Recognition of a TIGR02147 family protein by a helical minibinder

The target is a TIGR02147 family protein from Fibrobacter, or possibly one domain of it. The site of interest comprises an acidic stretch where a loop enters a helix, a neighboring helix bearing nonpolar side chains, and a hydrophobic C-terminal tail.

Target sequence: MKPITEYQDYRRYMLDYFEWRKRNSAFSWRKFSKQAGFASPSYLKLVCDGKGVLSRVGVPQVARAMDLCEYECEYFKYMVDFTNVTDNGQKKEAFRKMEMLREPFRRGLVLW

Starting binder, 85 residues: MDSEEEEELYKEMVKEFKKSGKDLYEVLEKQNPRFRRKIKKLEKKLKKAGGDDDLKDELKKEIKKYKKLMMNLFYRLQKLKQEQQ

Computed backbone of the complex, before any changes:
């Protein structure tokens, strides 16, 4: 898996996580959705296909299901905000937060 | 590294942060060599593990743990800086 800070689209990250798990285990969209605690077995597939929206309540559930650390959870949250909010000011703020979290890696001060 | 060791390191980094006039990147520069040395030592052990798959898996987990620890500590400092503004 690539570092989460190399992603801008949260759906691409989730899809890459799914594909990585599927290559290394008996994994499925049903298992992914169930692992995150969703009743609908197809919900996360629909989100990744662009046919659904990950809810604000769903963000920490998916982050936990992907075993993200606190830093990664915060980056994931801002990726979701960047995609889902409609206000341009809020989109710019979400992107700025993502940039701030990427900066230590860009400077070579934190390793991946 | 257990959570007690994480908190001790965080406290050290907070002291450095305050001494530097709240310069997050100065703290990063001072702490980076510590993490690089630990990770490099673990990577050497991984190369020498041969066919011992259990040892390899444990070393890979420990390397990942240290990389995520560094990320989380800097994130905690970044939050502290924002809370003080």

All structures and binding outcomes here are predicted from modeled complexes, and none is measured. The starting binder has no reliably defined position on the target. Each variant makes substitutions in the working design, meaning the best binder so far.

The first variant combines Arg36→His in helix 3 with Tyr75→Trp in helix 4, neither original residue having assignable contacts. The predicted effect on binding is about neutral, and the pair is not kept. His36 rests on target Leu111, and Trp75 on target Glu70, Tyr71, Glu74 and Leu101, but these contacts bring no evident advantage.

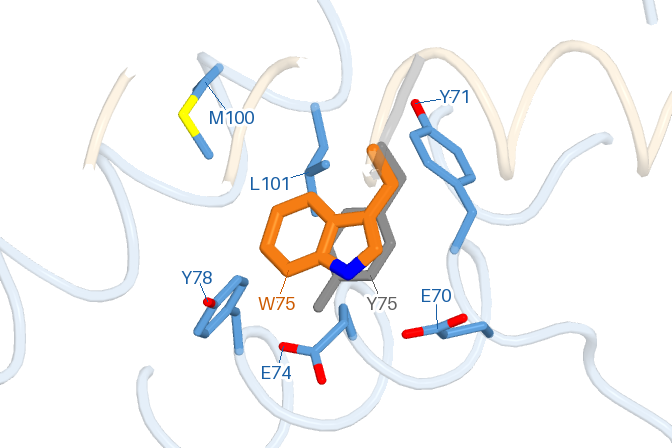
Tyr75→Trp near target Glu70, Tyr71, Glu74 and Leu101, with the old side chain gray, the new one orange and target residues blue. The close-ups each come from a single predicted structure, whose polar contacts are dashed; the text follows the consensus of the predictions, so the two can differ.

Tyr25→Trp in helix 2 is paired with Lys67→Glu in helix 4. Relative to the working design, the pair is predicted to disfavor complex formation. The binder remains unplaced, so no contact explains whether the larger ring or the reversed charge matters.

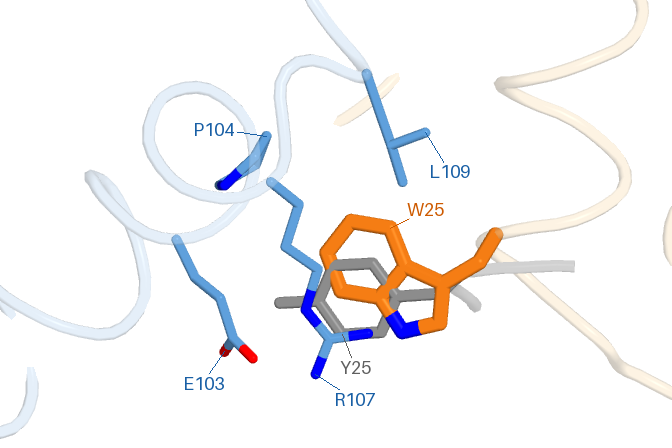
Tyr25→Trp near target Glu103, Pro104, Arg107 and Leu109.

Lys19→Glu in helix 1 and Gln78→Pro in helix 4 come next. Modeled against the target, the variant shows a loss in affinity. No dependable binding geometry emerges, though proline, lacking a backbone amide hydrogen, may disturb helix 4.

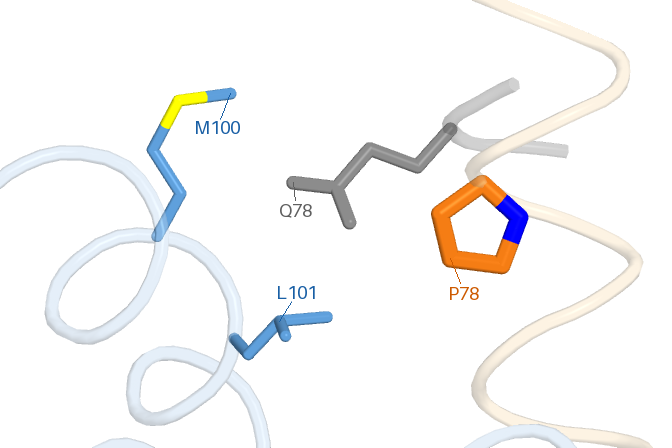
Gln78→Pro near target Met100 and Leu101.

Tyr25→Glu trades a ring for an acid, while Asn32→Leu makes a loop position nonpolar. The computed effect on binding is roughly neutral. Placement is still uncertain, and the starting sequence remains the working design.

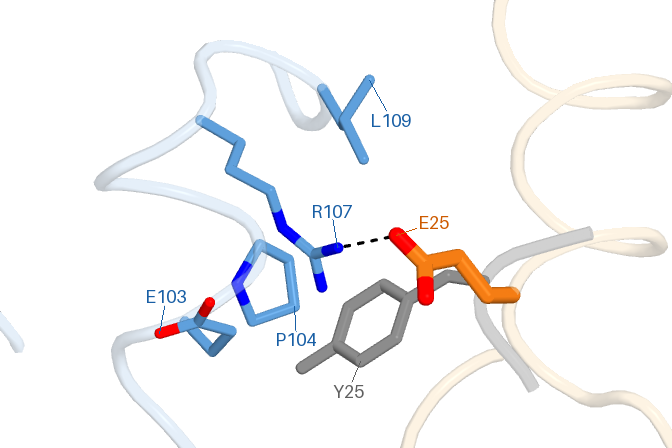
Tyr25→Glu near target Glu103, Pro104, Arg107 and Leu109.

Arg36→Val removes a positive charge, and Lys67→Arg reshapes another. In the model, they seem to leave complex formation essentially unaffected. No contacts can be trusted, and neither substitution is kept.

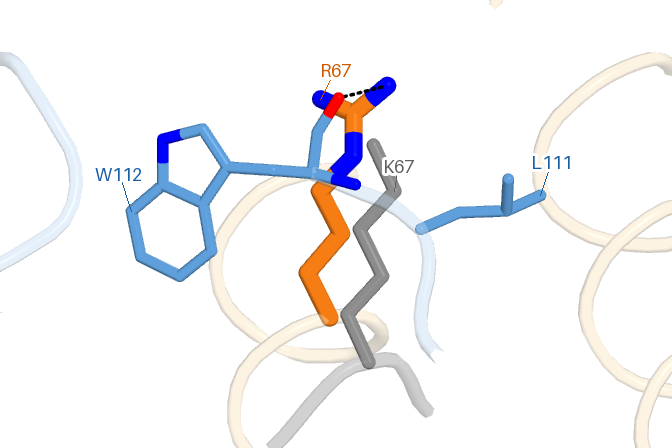
Lys67→Arg near target Leu111 and Trp112.

Lys67→Thr and Lys68→Arg replace adjacent helix 4 lysines that have no established partners. The prediction is a large gain in affinity, and this becomes the working design. The binder now has a defined position, with Thr67 nestled among target Phe105, Val110, Leu111 and Trp112 and hydrogen-bonded to the Leu111 backbone. Binder Arg68 touches target Cys69, hydrogen-bonds to the backbone of target Asp67 and forms a salt bridge with target Glu72. Compact threonine probably lets the tail approach closely while arginine engages the acidic stretch, although their contributions cannot be separated.

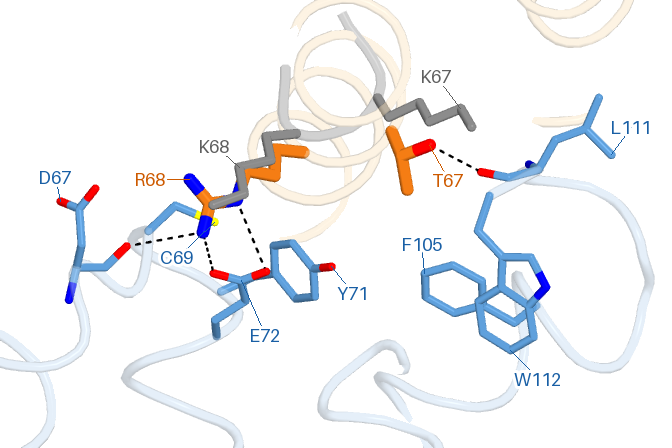
Lys67→Thr and Lys68→Arg near target Asp67, Glu72, Phe105, Leu111 and Trp112.

Met71→Ile and Phe74→Met lie further along helix 4. Met71 contacts target Tyr71, Leu101, Pro104, Phe105 and Val110, and Phe74 covers target Pro104. The predicted effect on binding is strongly negative, and the defined placement disappears. Branched isoleucine may fit poorly where flexible methionine adapts, and losing the aromatic ring may add to the cost.

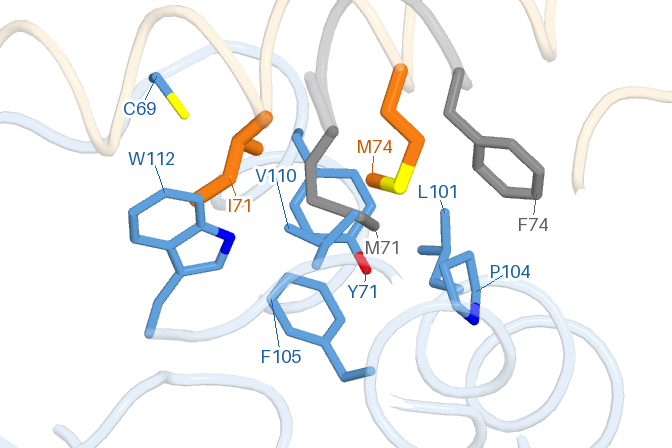
Met71→Ile and Phe74→Met near target Tyr71, Leu101, Pro104 and Phe105.

Glu29→Leu alters a helix 2 residue lying against target Leu109, and Phe74→Ile replaces the ring on target Pro104. Relative to the working design, they are expected to disfavor complex formation greatly. The binder no longer docks convincingly, suggesting that hydrophobic character alone is insufficient at one or both positions.

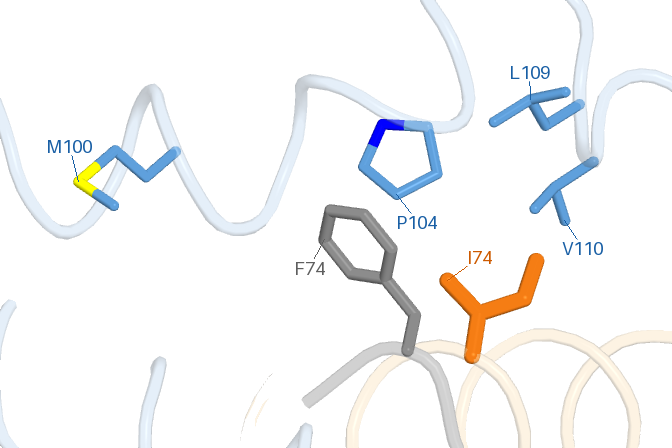
Phe74→Ile near target Met100, Pro104, Leu109 and Val110.

Lys18→Ile changes a helix 1 residue without lasting target contact, while Thr67→Asn changes the residue hydrogen-bonded to the target's tail. The variant shows a large loss in computed affinity and has no settled position. Asparagine can form hydrogen bonds, but it lacks threonine's methyl group and plausibly suits these nonpolar surroundings less well.

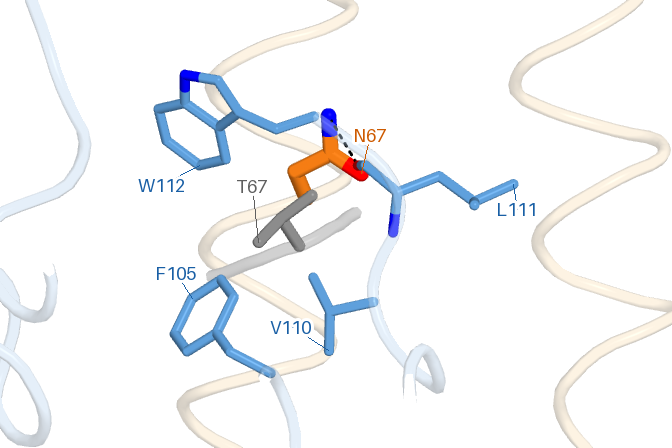
Thr67→Asn near target Phe105, Val110, Leu111 and Trp112.

Glu29→Ile, beside target Leu109, accompanies Asn72→Phe in helix 4. Asn72 touches target Cys69 and hydrogen-bonds to the backbone of target Tyr71. The modeled effect on binding is sharply negative, with no reliable complex. Phenylalanine cannot supply that hydrogen bond and may be too bulky here.

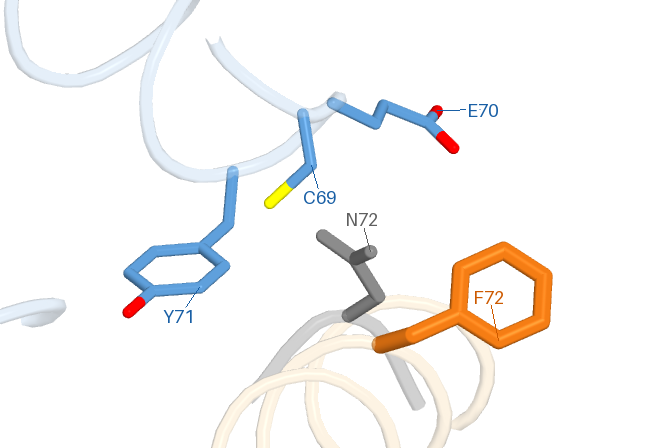
Asn72→Phe near target Cys69, Glu70 and Tyr71.

Asn72→Val and Phe74→Leu put aliphatic groups in place of the partners of the target's Tyr71 backbone and Pro104 ring. Compared with the working design, this is predicted to disfavor complex formation heavily. The new contacts are indeterminate, but a lost hydrogen bond, lost aromatic packing or both could be responsible.

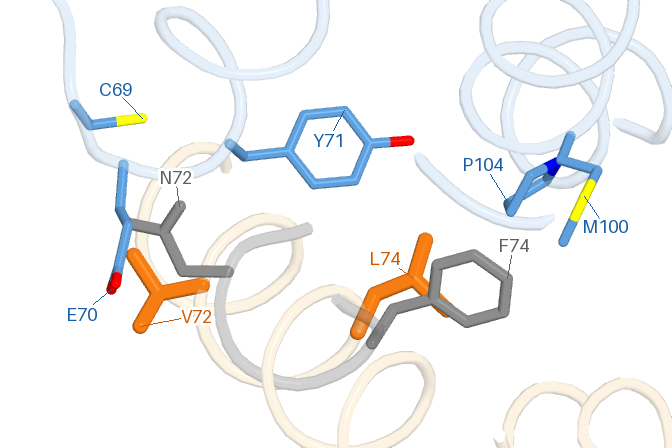
Asn72→Val and Phe74→Leu near target Cys69, Glu70, Tyr71 and Pro104.

Met1→Ser changes the binder's first residue, which has no stable partner, and Asn72→Asp changes the amide facing target Cys69 and Tyr71. The model gives a gain in affinity, and both are carried forward. Ser1 stays unengaged, whereas Asp72 lies against target Cys69 and Glu70 and hydrogen-bonds to the backbone of target Glu70 and Tyr71. These two residues begin a helix, where exposed amide groups welcome a carboxylate. Such capping probably outweighs repulsion from the nearby side chain of target Glu70.

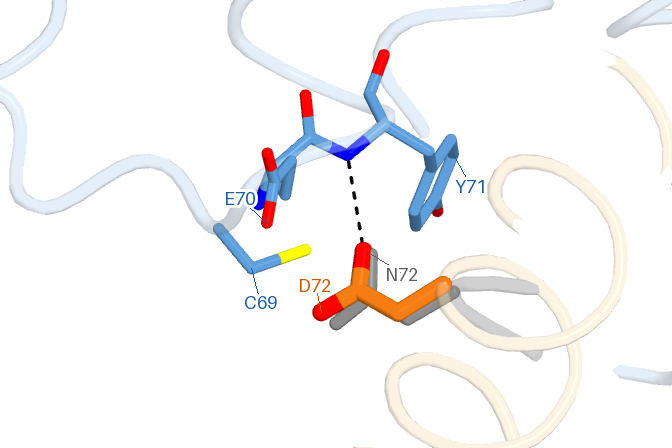
Asn72→Asp near target Cys69, Glu70 and Tyr71.

Ser3→Ala in helix 1 and Val27→Ala in helix 2 replace residues with no persistent target contact. The predicted effect on binding is positive, and both join the working design. Neither alanine engages the target, but binder Ile63 now meets target Leu111 and Trp112, binder Thr67 picks up its contact with target Val110 again, and binder Asn32 leaves target Leu109. Alanine's preference for helices or a small repacking may contribute, though the contacts do not establish a cause.

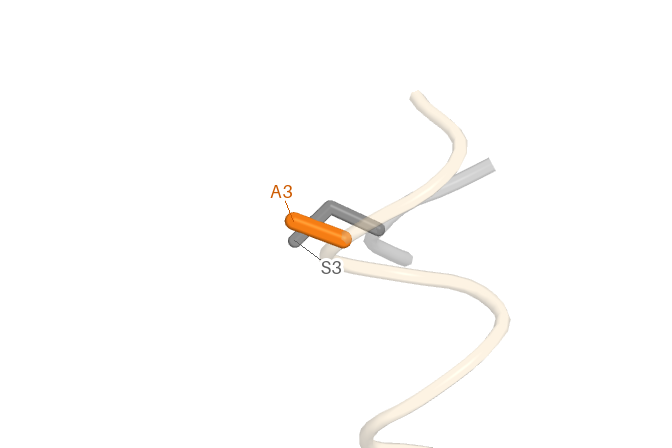
Ser3→Ala, with no target residue close enough to be drawn.

Glu6→Val, at a noncontacting position in helix 1, comes with Phe74→Tyr, which adds a hydroxyl to the ring on target Pro104. Relative to the working design, the pair is computed to disfavor complex formation strongly. Tyr74 touches target Leu101 and Pro104 and hydrogen-bonds to the backbone of target Met100, and binder Leu28 reaches target Val110. However, binder Ile63 loses target Leu111 and Trp112, and binder Arg68 also parts from that tryptophan. The local additions may come at the expense of holding the tail.

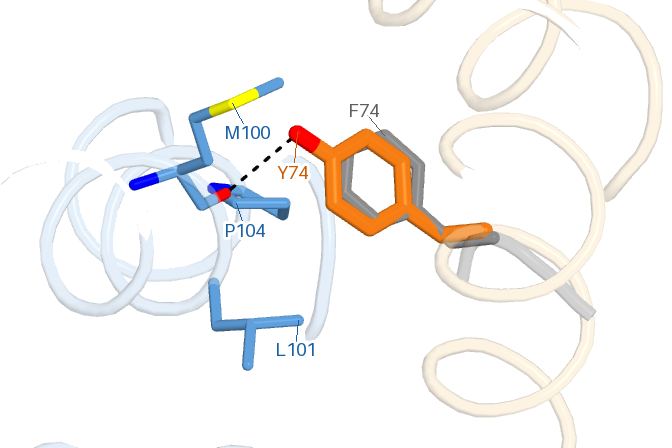
Phe74→Tyr near target Met100, Leu101 and Pro104.

Leu28→Tyr and Phe74→Tyr alter two residues that share target Pro104, with Leu28 in helix 2 also touching target Leu109. The result is a large predicted loss in affinity. The binder cannot be placed with confidence, perhaps because two enlarged side chains crowd the same patch.

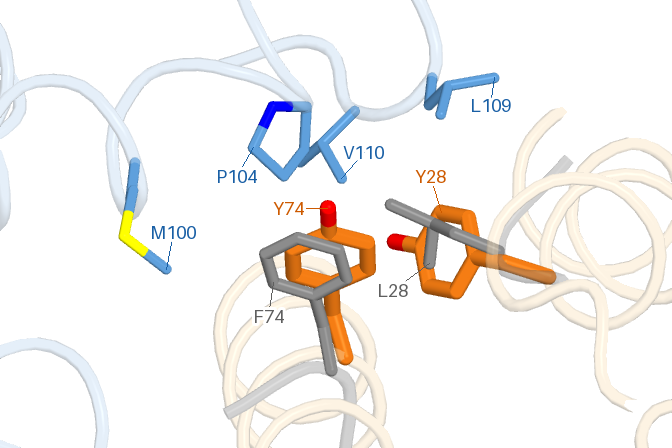
Leu28→Tyr and Phe74→Tyr near target Met100, Pro104, Leu109 and Val110.

Asp2→Glu lengthens a helix 1 residue outside the interface, while Phe74→Tyr again modifies the ring over target Pro104. The expected effect on binding is negative. Tyr74 once more bonds to the target Met100 backbone and touches target Leu101 and Pro104, but binder Ile63 releases the tail and binder Tyr25 leaves target Pro104. With so conservative a companion substitution, the hydroxyl is the likelier cause.

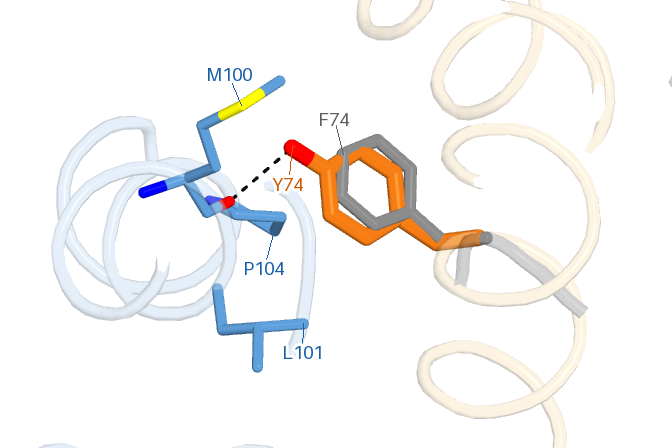
Phe74→Tyr beside target Met100, Leu101 and Pro104.

Tyr75→Asp and Gln82→Phe both fall in helix 4. Tyr75 lies across target Glu70, Tyr71 and Glu74, hydrogen-bonding to the last, while Gln82 only grazes target Arg96. Against the working design, the pair is predicted to disfavor complex formation severely. Asp75 touches target Tyr71 and Leu101 but puts negative charge near target Glu74, and binder Ile63 loses the tail. Repulsion and lost packing probably outweigh the new contact of Phe82 with target Met100 and a salt bridge from binder Lys79 to target Glu74.

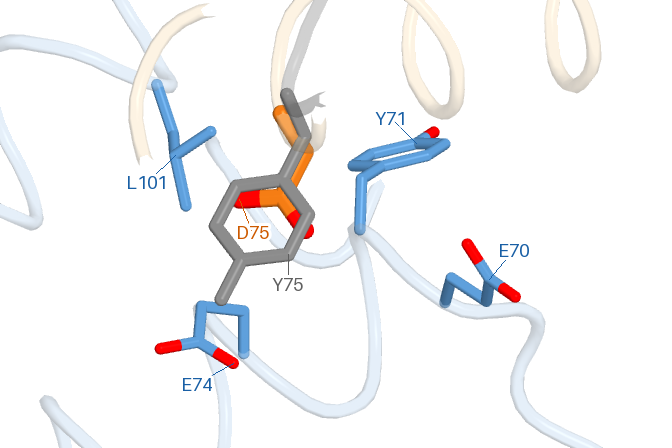
Tyr75→Asp near target Glu70, Tyr71, Glu74 and Leu101.

Tyr25→Met replaces a ring spanning target Glu103, Pro104, Arg107 and Leu109, and Glu43→Leu replaces a helix 3 residue resting on target Leu111. The variant shows a loss in modeled affinity. Met25 keeps the ring's partners except Leu109, Leu43 scarcely reaches target Leu111, and binder Ile63 loses that same leucine. Thinner coverage of the tail is a likely explanation.

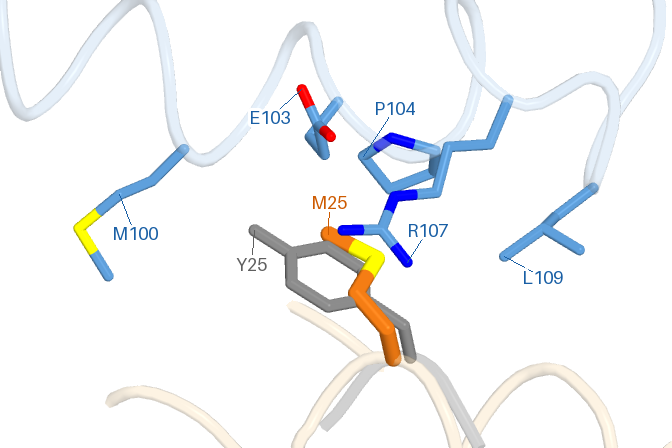
Tyr25→Met near target Glu103, Pro104, Arg107 and Leu109.

Lys64→Tyr and Thr67→Tyr change two helix 4 residues touching target Trp112, the threonine also bonding to the target Leu111 backbone. The predicted effect on binding is strongly negative, and no trustworthy complex remains. A large ring at binder position 67 may hold the tail away, although Tyr64 could share the responsibility.

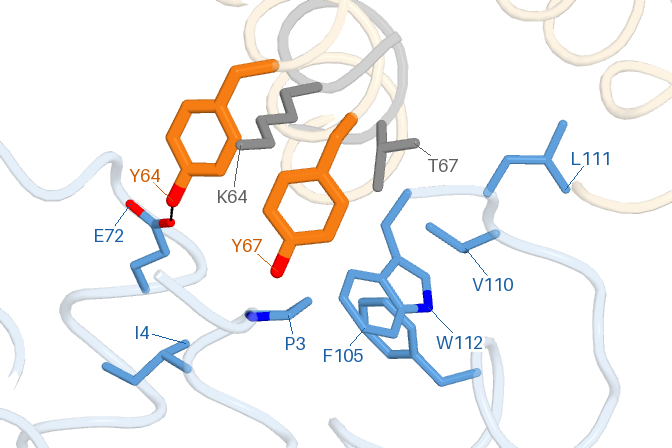
Lys64→Tyr and Thr67→Tyr near target Phe105, Val110, Leu111 and Trp112.

The best design overall carries Met1→Ser, Ser3→Ala, Val27→Ala, Lys67→Thr, Lys68→Arg and Asn72→Asp. It has a confidently modeled interface and is predicted to bind far better than the starting sequence.

Final binder: SDAEEEEELYKEMVKEFKKSGKDLYEALEKQNPRFRRKIKKLEKKLKKAGGDDDLKDELKKEIKKYTRLMMDLFYRLQKLKQEQQ

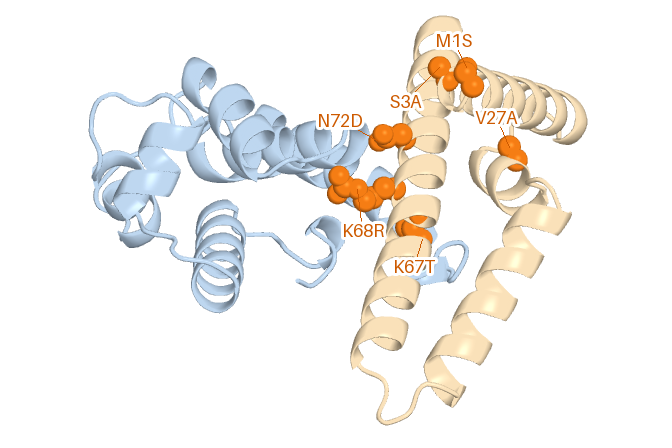
The final complex, with the target pale blue, the binder pale orange and side chains that differ from the start as orange spheres.

For this target, the predictions favor a binder whose helix 4 links the hydrophobic tail to the acidic stretch. Three of its side chains recognize the target's backbone: a compact threonine at 67 against the tail, an arginine at 68 that also pairs with target Glu72, and a small hydrogen-bond acceptor at 72, preferably aspartate, at the start of the target helix. Beside them, the models favor flexible methionine at 71 in the nonpolar center, phenylalanine at 74 over target Pro104, and tyrosine at 75 bonding to target Glu74. Binder Tyr25, Leu28, Glu29, Ile39, Glu43, Ile63 and Lys64 complete the enclosure of the tail.

Because substitutions come in pairs, preferences at single positions remain inferences. The predictions argue against long or bulky residues at binder position 67, and against asparagine there, as well as nonpolar residues at 72 and an acid at 75. Every tested replacement of Phe74 accompanies weaker predicted binding, even tyrosine with its added hydrogen bond. New contacts appear to be a poor trade whenever they loosen the binder's hold on target Leu111 and Trp112.